# Shaping a minibinder for an adenylyltransferase/cytidyltransferase family protein

A surface that mixes oily side chains with charged ones sets a binder two tasks: covering the nonpolar groups snugly, and leaving each charge with either water or a partner. Here that surface belongs to an adenylyltransferase/cytidyltransferase family protein from Enterobacterales, and the binder is a helical miniprotein of 80 residues.

Target sequence: MIIGYTSGIFDLFHQGHKNYLLACKELCDFLIVGVDSNYRAKILKGDTRPIDDISTRLKSVSVYCDYAFEKIEQSGVYINKYHPEVFFRSRDNIMNAHKINNKTIYIPYTEGVSTTMLISQRFILN

Starting binder: MFEEMLKEAVRLKKKGMSKKDIYIKVEKKFKDKASESELKMFASFIEGANEAFLDKLASIEKPEDLQRLFLVYEAILEKQ

Structure prediction before any mutation:
């Protein structure tokens, strides 16, 4: 059994978030998602964020994973305690992305960037 | 004790018990055995779960896989 872990703010939950989580789910048997608390989202994105409250963001994310929780610590705390089989990260800034270890998988989650979405756009390129 | 509480929850779910009744029964069984922190962690676990999630946990056949999930939840919930 492969336990996957990922984290994020997931504010204003949209198709890119859905595609990202669905891609993560395809690569593990059990997907756990840490959704940044309101406080962490504010630190990460500034005083105007989050737009959606943590309870709203958790409800949105929980549809696309097996367990969603309010993340009050940085991901390293959770990873170092339990060493999930796979750790998923966004590839939006892939050129500067750091690999944590061999268990980190980088997933694009910007709209239209999933492997399926790129294949779906092939009729335009063909 | 948290692991034992989770094992009991899975056992009860395998018997078809609802999320609500699982919480009541586990909380009653362990209230004099578990620490206040462990009882709070279990309450948080159940609040974050739905019936589909509990069904998925109950379908896990290998005890080591279930135990790994329990350790992950314990670490996550310890900080709540």

All structures and binding outcomes here come from computational prediction rather than measurement. Each trial mutates the working design, meaning the best binder so far. At first this is the starting sequence, which has no reliably predicted position on the target.

## S18N/S59K

Is S18N/S59K a neutral change for binding? Yes, it is predicted to be about neutral. A loop serine becomes an amide, and a serine in helix 4 becomes a positively charged lysine. The binder's placement stays uncertain, and neither mutation is kept.

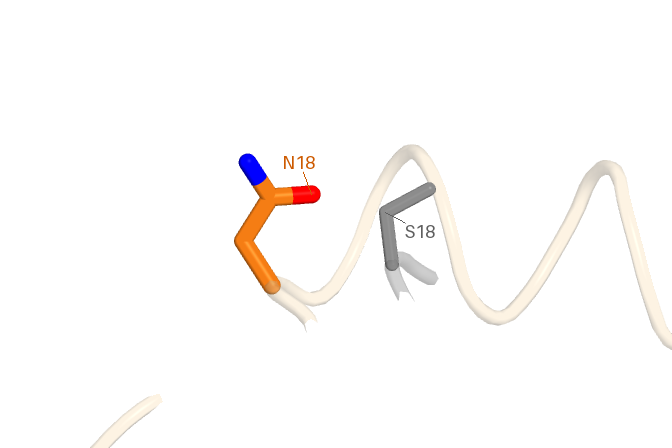
S18N, with the old side chain gray and the new one orange; target residues, blue in close-ups, are too distant to appear here. Only one of the repeated predictions is pictured each time, with dashes for its possible hydrogen bonds; the text follows the consensus of the predictions, so the two can differ.

## D65W/L69D

What is the verdict on D65W/L69D? Detrimental, by prediction. Helix 5 trades an acid for a large aromatic group and a leucine for an acid. Neither version docks convincingly, so contacts cannot explain the decline.

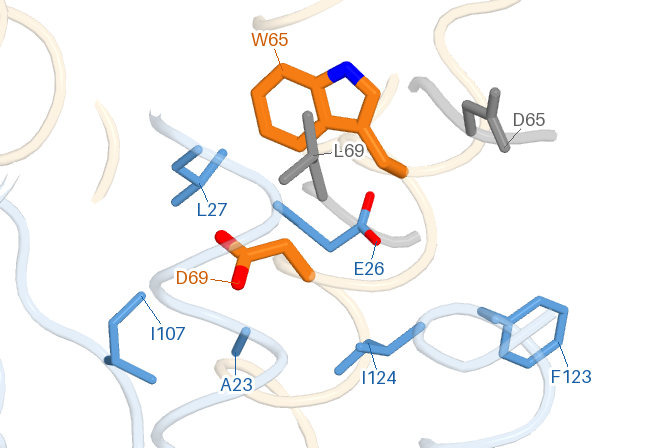
D65W/L69D, with the old binder laid onto the new pose, beside target A23, E26, L27, I107, F123 and I124.

## D65L

Does D65L improve on the working design? No, predicted binding declines. Replacing this helix 5 acid with a nonpolar side chain is unfavorable even with binder L69 intact, and the pose remains unresolved.

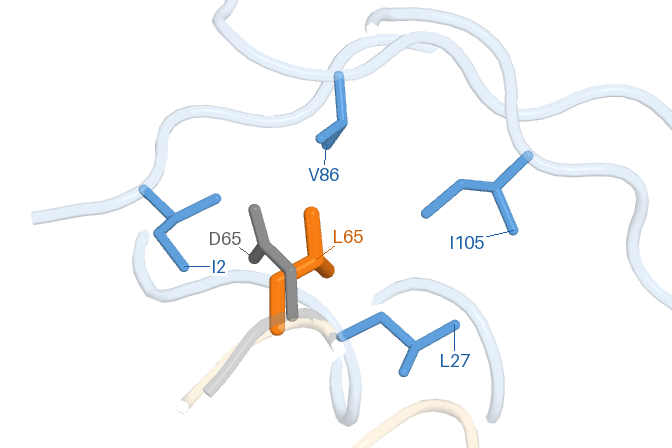
D65L, with the old binder laid onto the new pose, beside target I2, L27, V86 and I105.

## I76F

Is I76F neutral? No, it is predicted to be detrimental. A branched side chain in helix 5 becomes a larger, flat ring. Both are nonpolar, which suggests that size or shape matters, though there are no dependable contacts to confirm it.

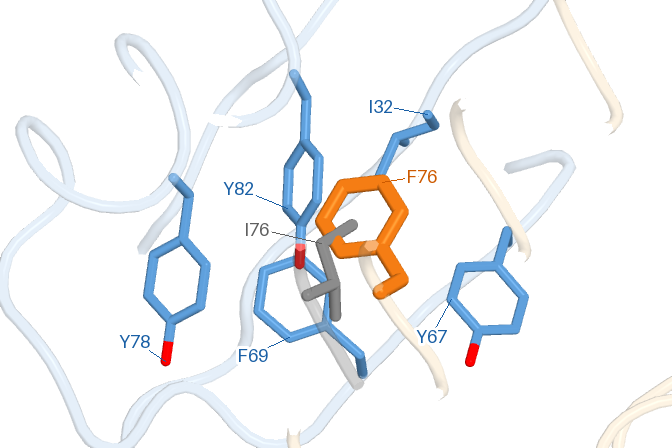
I76F with target I32, Y67, F69, Y78 and Y82.

## R68L

And the verdict on R68L? Modelled binding is worse. Leucine removes a positive charge and its hydrogen-bond donors from helix 5. With the binder still unplaced, no lost partner can be identified.

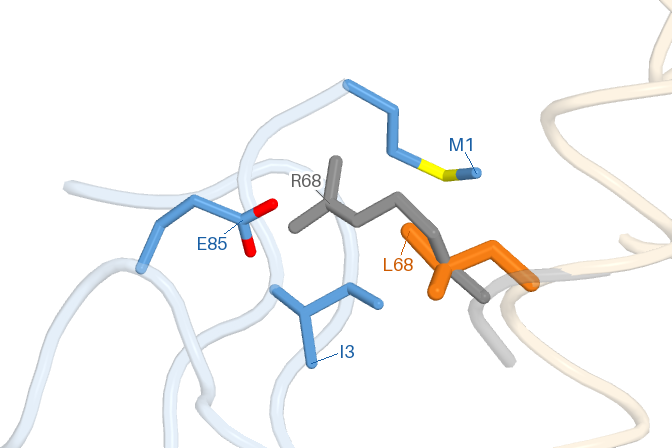
R68L with target M1, I3 and E85.

## R68Y

Does R68Y bind better than the working design? No, it is expected to bind less well. Tyrosine can donate a hydrogen bond but, like leucine, is uncharged. The two results hint that arginine's charge or reach is useful, although the docking remains uncertain.

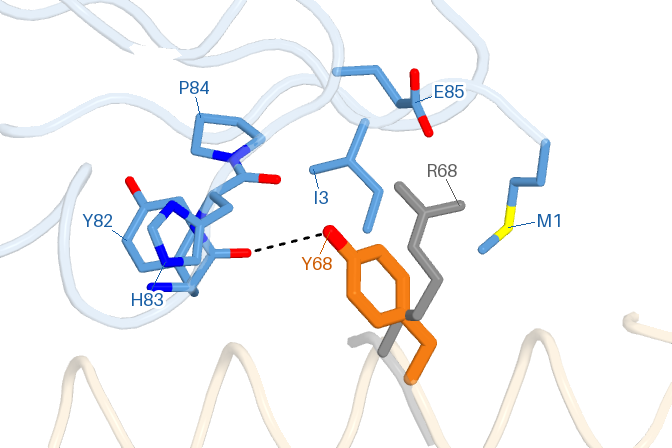
R68Y with target M1, I3, Y82, H83, P84 and E85.

## K56Q/A75G

Does K56Q/A75G leave binding unchanged? No, the prediction worsens. Helix 4 loses a positive charge, while helix 5 gains a glycine, which generally destabilizes helices. Either could be responsible, and no trustworthy pose emerges.

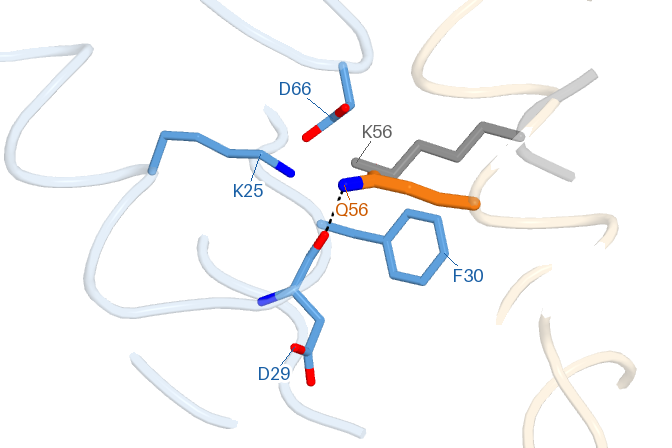
K56Q with target K25, D29, F30 and D66.

## A75E

How does A75E fare? It is computed to be detrimental. A methyl group in helix 5 gives way to a longer, acidic side chain. Without a settled pose, the cause is unclear.

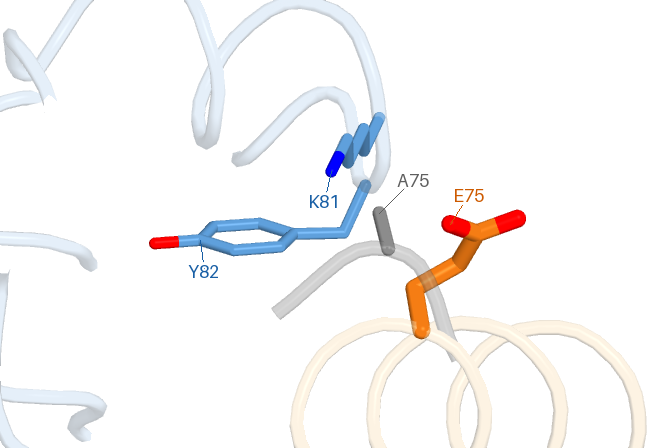
A75E with target K81 and Y82.

## F45Y/V72A

Compared with the working design, is F45Y/V72A an improvement? No, predicted binding falls. The ring in helix 3 gains a hydroxyl, and the valine in helix 5 shrinks. Placement stays doubtful, and this trial cannot separate the two effects.

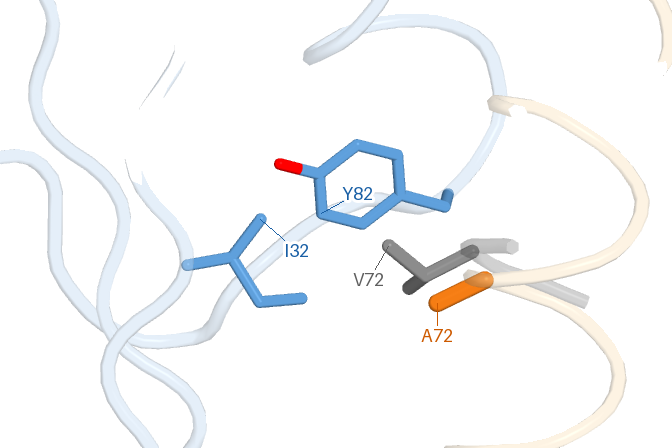
V72A with target I32 and Y82.

## I76E

Is I76E a neutral change? No, it is detrimental in the model. It puts a charge at a nonpolar position of helix 5, again without a reliable pose. Since phenylalanine also loses ground here, a medium-sized aliphatic side chain may suit best. The working design is still the starting sequence.

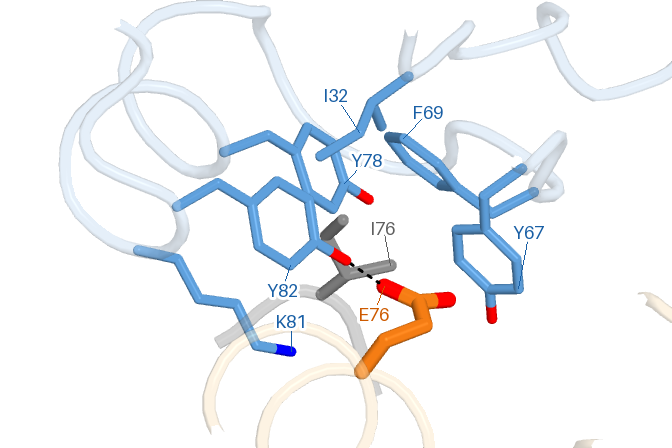
I76E with target I32, Y67, F69, Y78, K81 and Y82.

## F53M

What is the verdict on F53M? Beneficial, with a large predicted gain. The previously unplaced binder now takes a definite position, with M53 in helix 4 resting against target D66 and Y67. Methionine stays nonpolar but can bend, so it plausibly fits where the rigid phenyl ring cannot. F53M enters the working design.

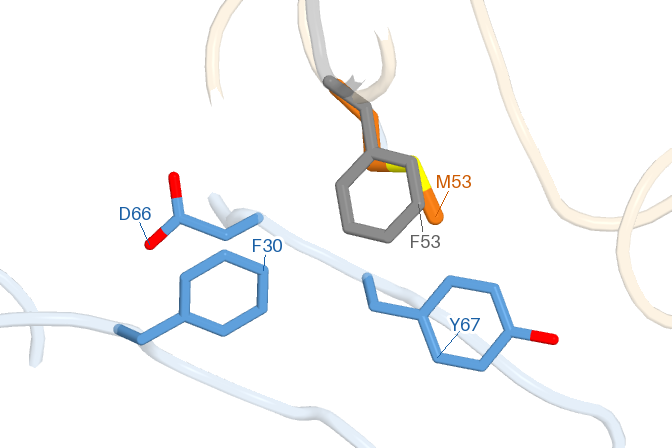
F53M with target F30, D66 and Y67.

## L57M/L77M

Does L57M/L77M improve on this new working design? Yes, predicted binding improves. In helix 4, L57 lies against target F30, whereas M57 has no consistent partner. In helix 5, L77 only grazes target Y67, whereas the longer M77 packs against it.

Other contacts shift too. The backbone of binder F45 gains a hydrogen bond to target Y67, binder V72 meets target I32, and binder E78 forms a salt bridge with target K81. Meanwhile, binder Y73 and I76 lose their packing against target F30 and Y82, respectively. The benefit may come from this overall resettling, so neither methionine alone gets the credit. Both are carried forward.

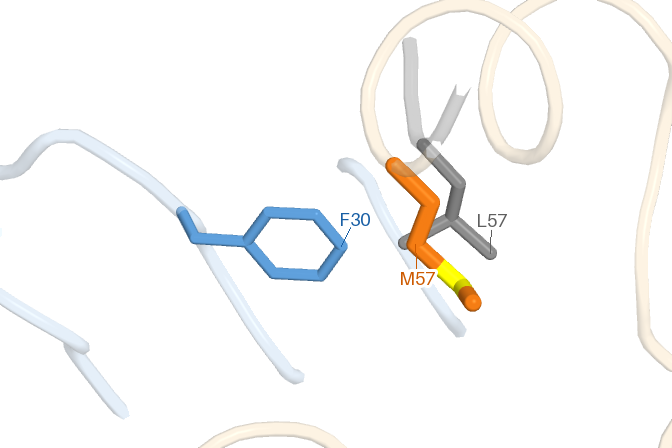
L57M with target F30.

## K56Y

Is K56Y neutral for binding? No, it is predicted to be strongly detrimental. K56 in helix 4 packs against target F30 and D66, forms a salt bridge with that aspartate, and donates a hydrogen bond to the backbone of target D29. With tyrosine, the binder loses its defined position. Lysine probably suits this spot because it offers both a hydrocarbon stem for the ring and a positive tip for the acid.

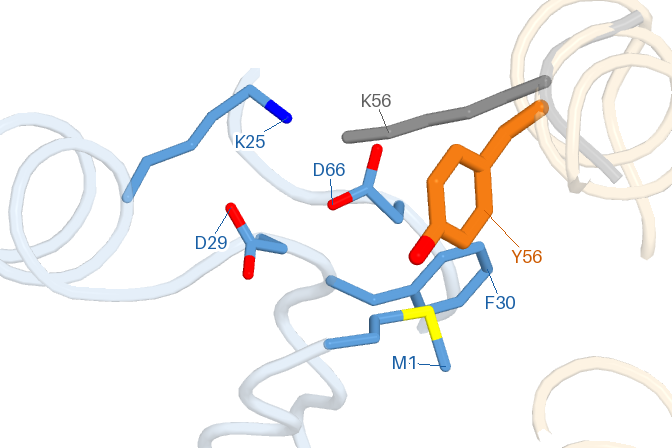
K56Y laid onto the earlier design's pose, with target M1, K25, D29, F30 and D66.

## L69P

The verdict on L69P? Modelled binding is far worse. L69 in helix 5 nestles against the nonpolar target residues M1, I3 and F30, while the proline variant cannot be placed reliably. Proline has less reach and lacks the backbone NH that a helix uses, so both packing and helix shape may suffer.

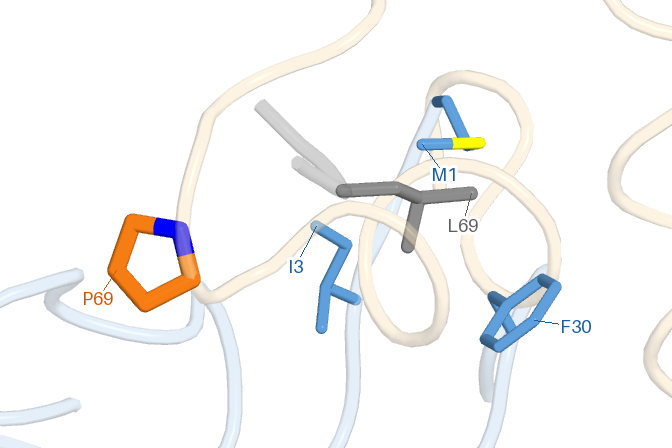
L69P laid onto the earlier design's pose, with target M1, I3 and F30.

## G48Y/L69M

Does G48Y/L69M bind better than the working design? No, predicted binding drops sharply, and the pose becomes uncertain. G48 in helix 3 just brushes target Y67 and A68, perhaps leaving little room for a ring. Methionine may also match target M1, I3 and F30 less well than leucine does. Either mutation could account for the loss.

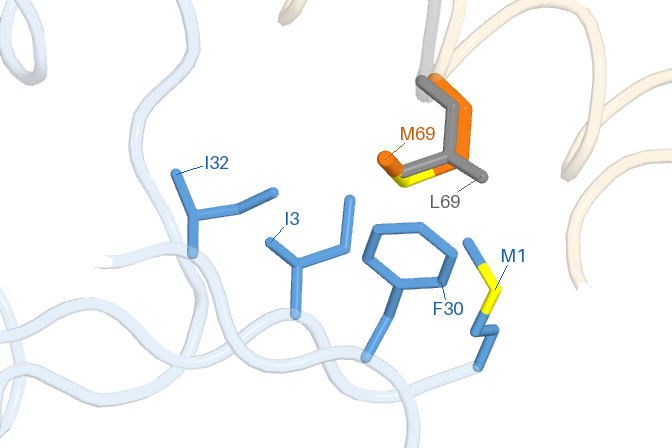
L69M laid onto the earlier design's pose, with target M1, I3, F30 and I32.

## V72A

Is V72A on its own neutral? No, it is predicted to be beneficial. V72 in helix 5 touches target I32 and Y82, and alanine retains only the contact with Y82. The contacts do not explain the gain, but alanine favors helices more than valine does and may ease crowding.

The earlier loss with F45Y/V72A could therefore reflect F45Y or the different surrounding sequence. V72A joins the working design.

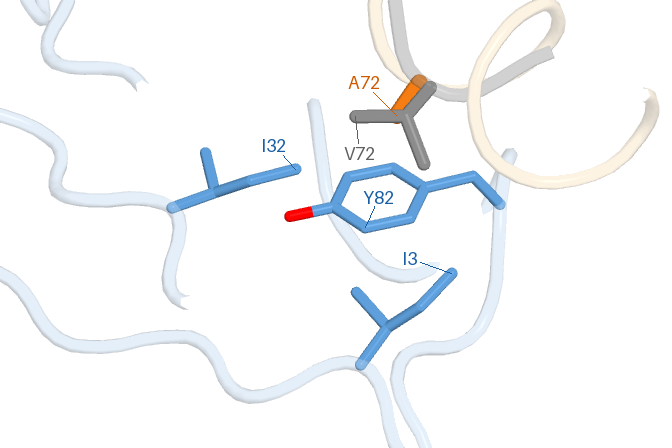
V72A with target I3, I32 and Y82.

## R68M/M77Q

How does R68M/M77Q fare? It is strongly detrimental in the prediction. Both positions lie in helix 5. Binder R68 forms a salt bridge with target E85, hydrogen-bonds to the backbone of target M1 and leans on target I3; methionine preserves only the last contact. At binder position 77, glutamine replaces packing against target Y67 with a hydrogen bond to it.

That new bond apparently cannot make up for the lost polar contacts and nonpolar cover, though each mutation's share is unknown. Neither is kept.

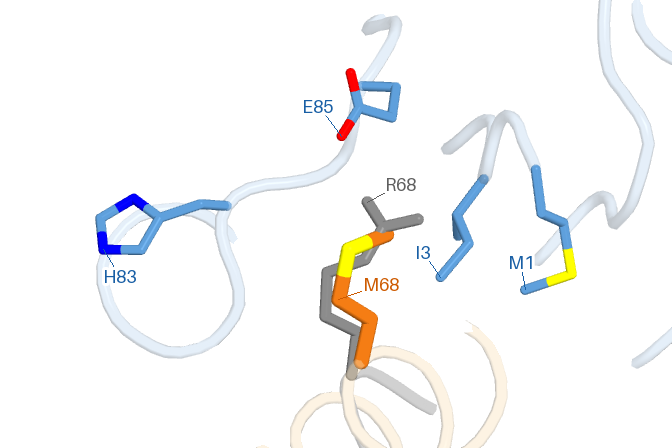
R68M with target M1, I3, H83 and E85.

## Y73F/K79Y

Does Y73F/K79Y improve on the working design? Yes, computed binding improves. In helix 5, Y73 packs against target Y67, while F73, lacking the hydroxyl, also reaches target F30. Further along, binder K79 lies against target I72, V77 and Y78, but its charge is close to that of target K81. Tyrosine keeps the packing, adds target E73 and removes the like-charge pairing.

Better nonpolar contact and less repulsion are both plausible causes, and the mutations are carried forward together.

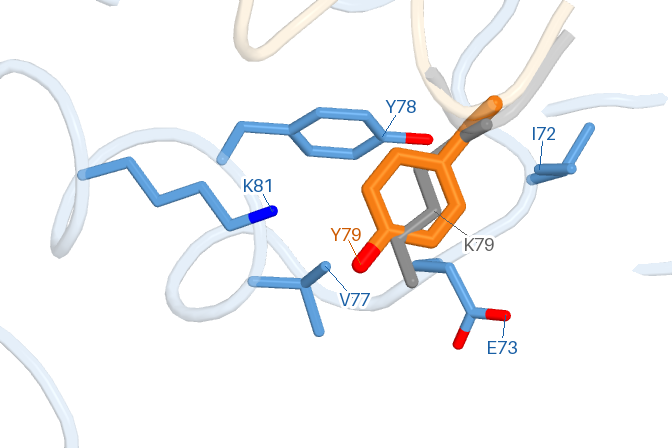
K79Y with target I72, E73, V77, Y78 and K81.

## G48F/A49F

Is G48F/A49F a neutral change? No, predicted binding is much worse. In helix 3, F48 only skims target Y67, as glycine does. In the adjoining loop, F49 turns alanine's light touch on that tyrosine into real packing, and binder I76 gains contact with it too.

However, binder F45 loses both its backbone hydrogen bond and its packing with target Y67, and binder M53 also loses contact with that ring. The added bulk seems to displace more valuable interactions, and the pair is dropped.

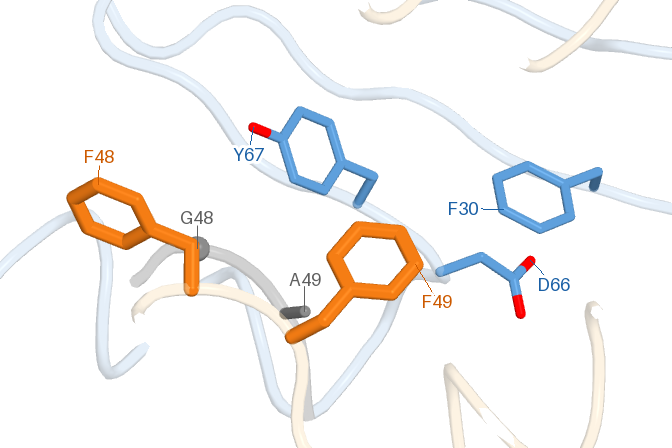
G48F/A49F with target F30, D66 and Y67.

## The resulting design

The best design overall carries F53M/L57M/V72A/Y73F/L77M/K79Y. It is predicted to bind far better than the starting sequence, with a confidently modelled interface.

Final binder: MFEEMLKEAVRLKKKGMSKKDIYIKVEKKFKDKASESELKMFASFIEGANEAMLDKMASIEKPEDLQRLFLAFEAIMEYQ

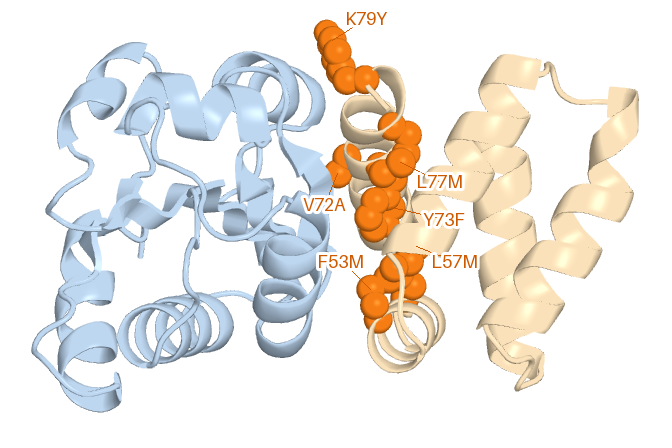
The whole final complex, with the target pale blue, the binder pale orange and side chains that differ from the start as orange spheres.

## What this target wants from a binder

The predictions favor well-fitted nonpolar side chains around target F30 and Y67. In the final model, binder M53 and F73 touch both rings. Binder M57 now rests on target F30, binder F45 and M77 cover target Y67, and binder L69 spans target M1, I3 and F30. Flexible methionine at position 53 has the clearest support from a single mutation.

Around this patch, the models favor complementary charges: binder K56 with target D66, binder R68 with target E85, and binder E78 with target K81. Along helix 5, they favor small alanines at 72 and 75, facing target Y82 and K81, and isoleucine at 76, facing target F69. An uncharged aromatic residue at 79 appears to suit target I72, V77 and Y78, though it is tested only alongside Y73F.

The predictions argue against removing the positive charges at binder positions 56 and 68, replacing the leucine at 69, or putting acids at 75 or 76. Both pairs that place a ring at position 48 also fare badly, suggesting that extra bulk there disturbs the existing fit around target Y67.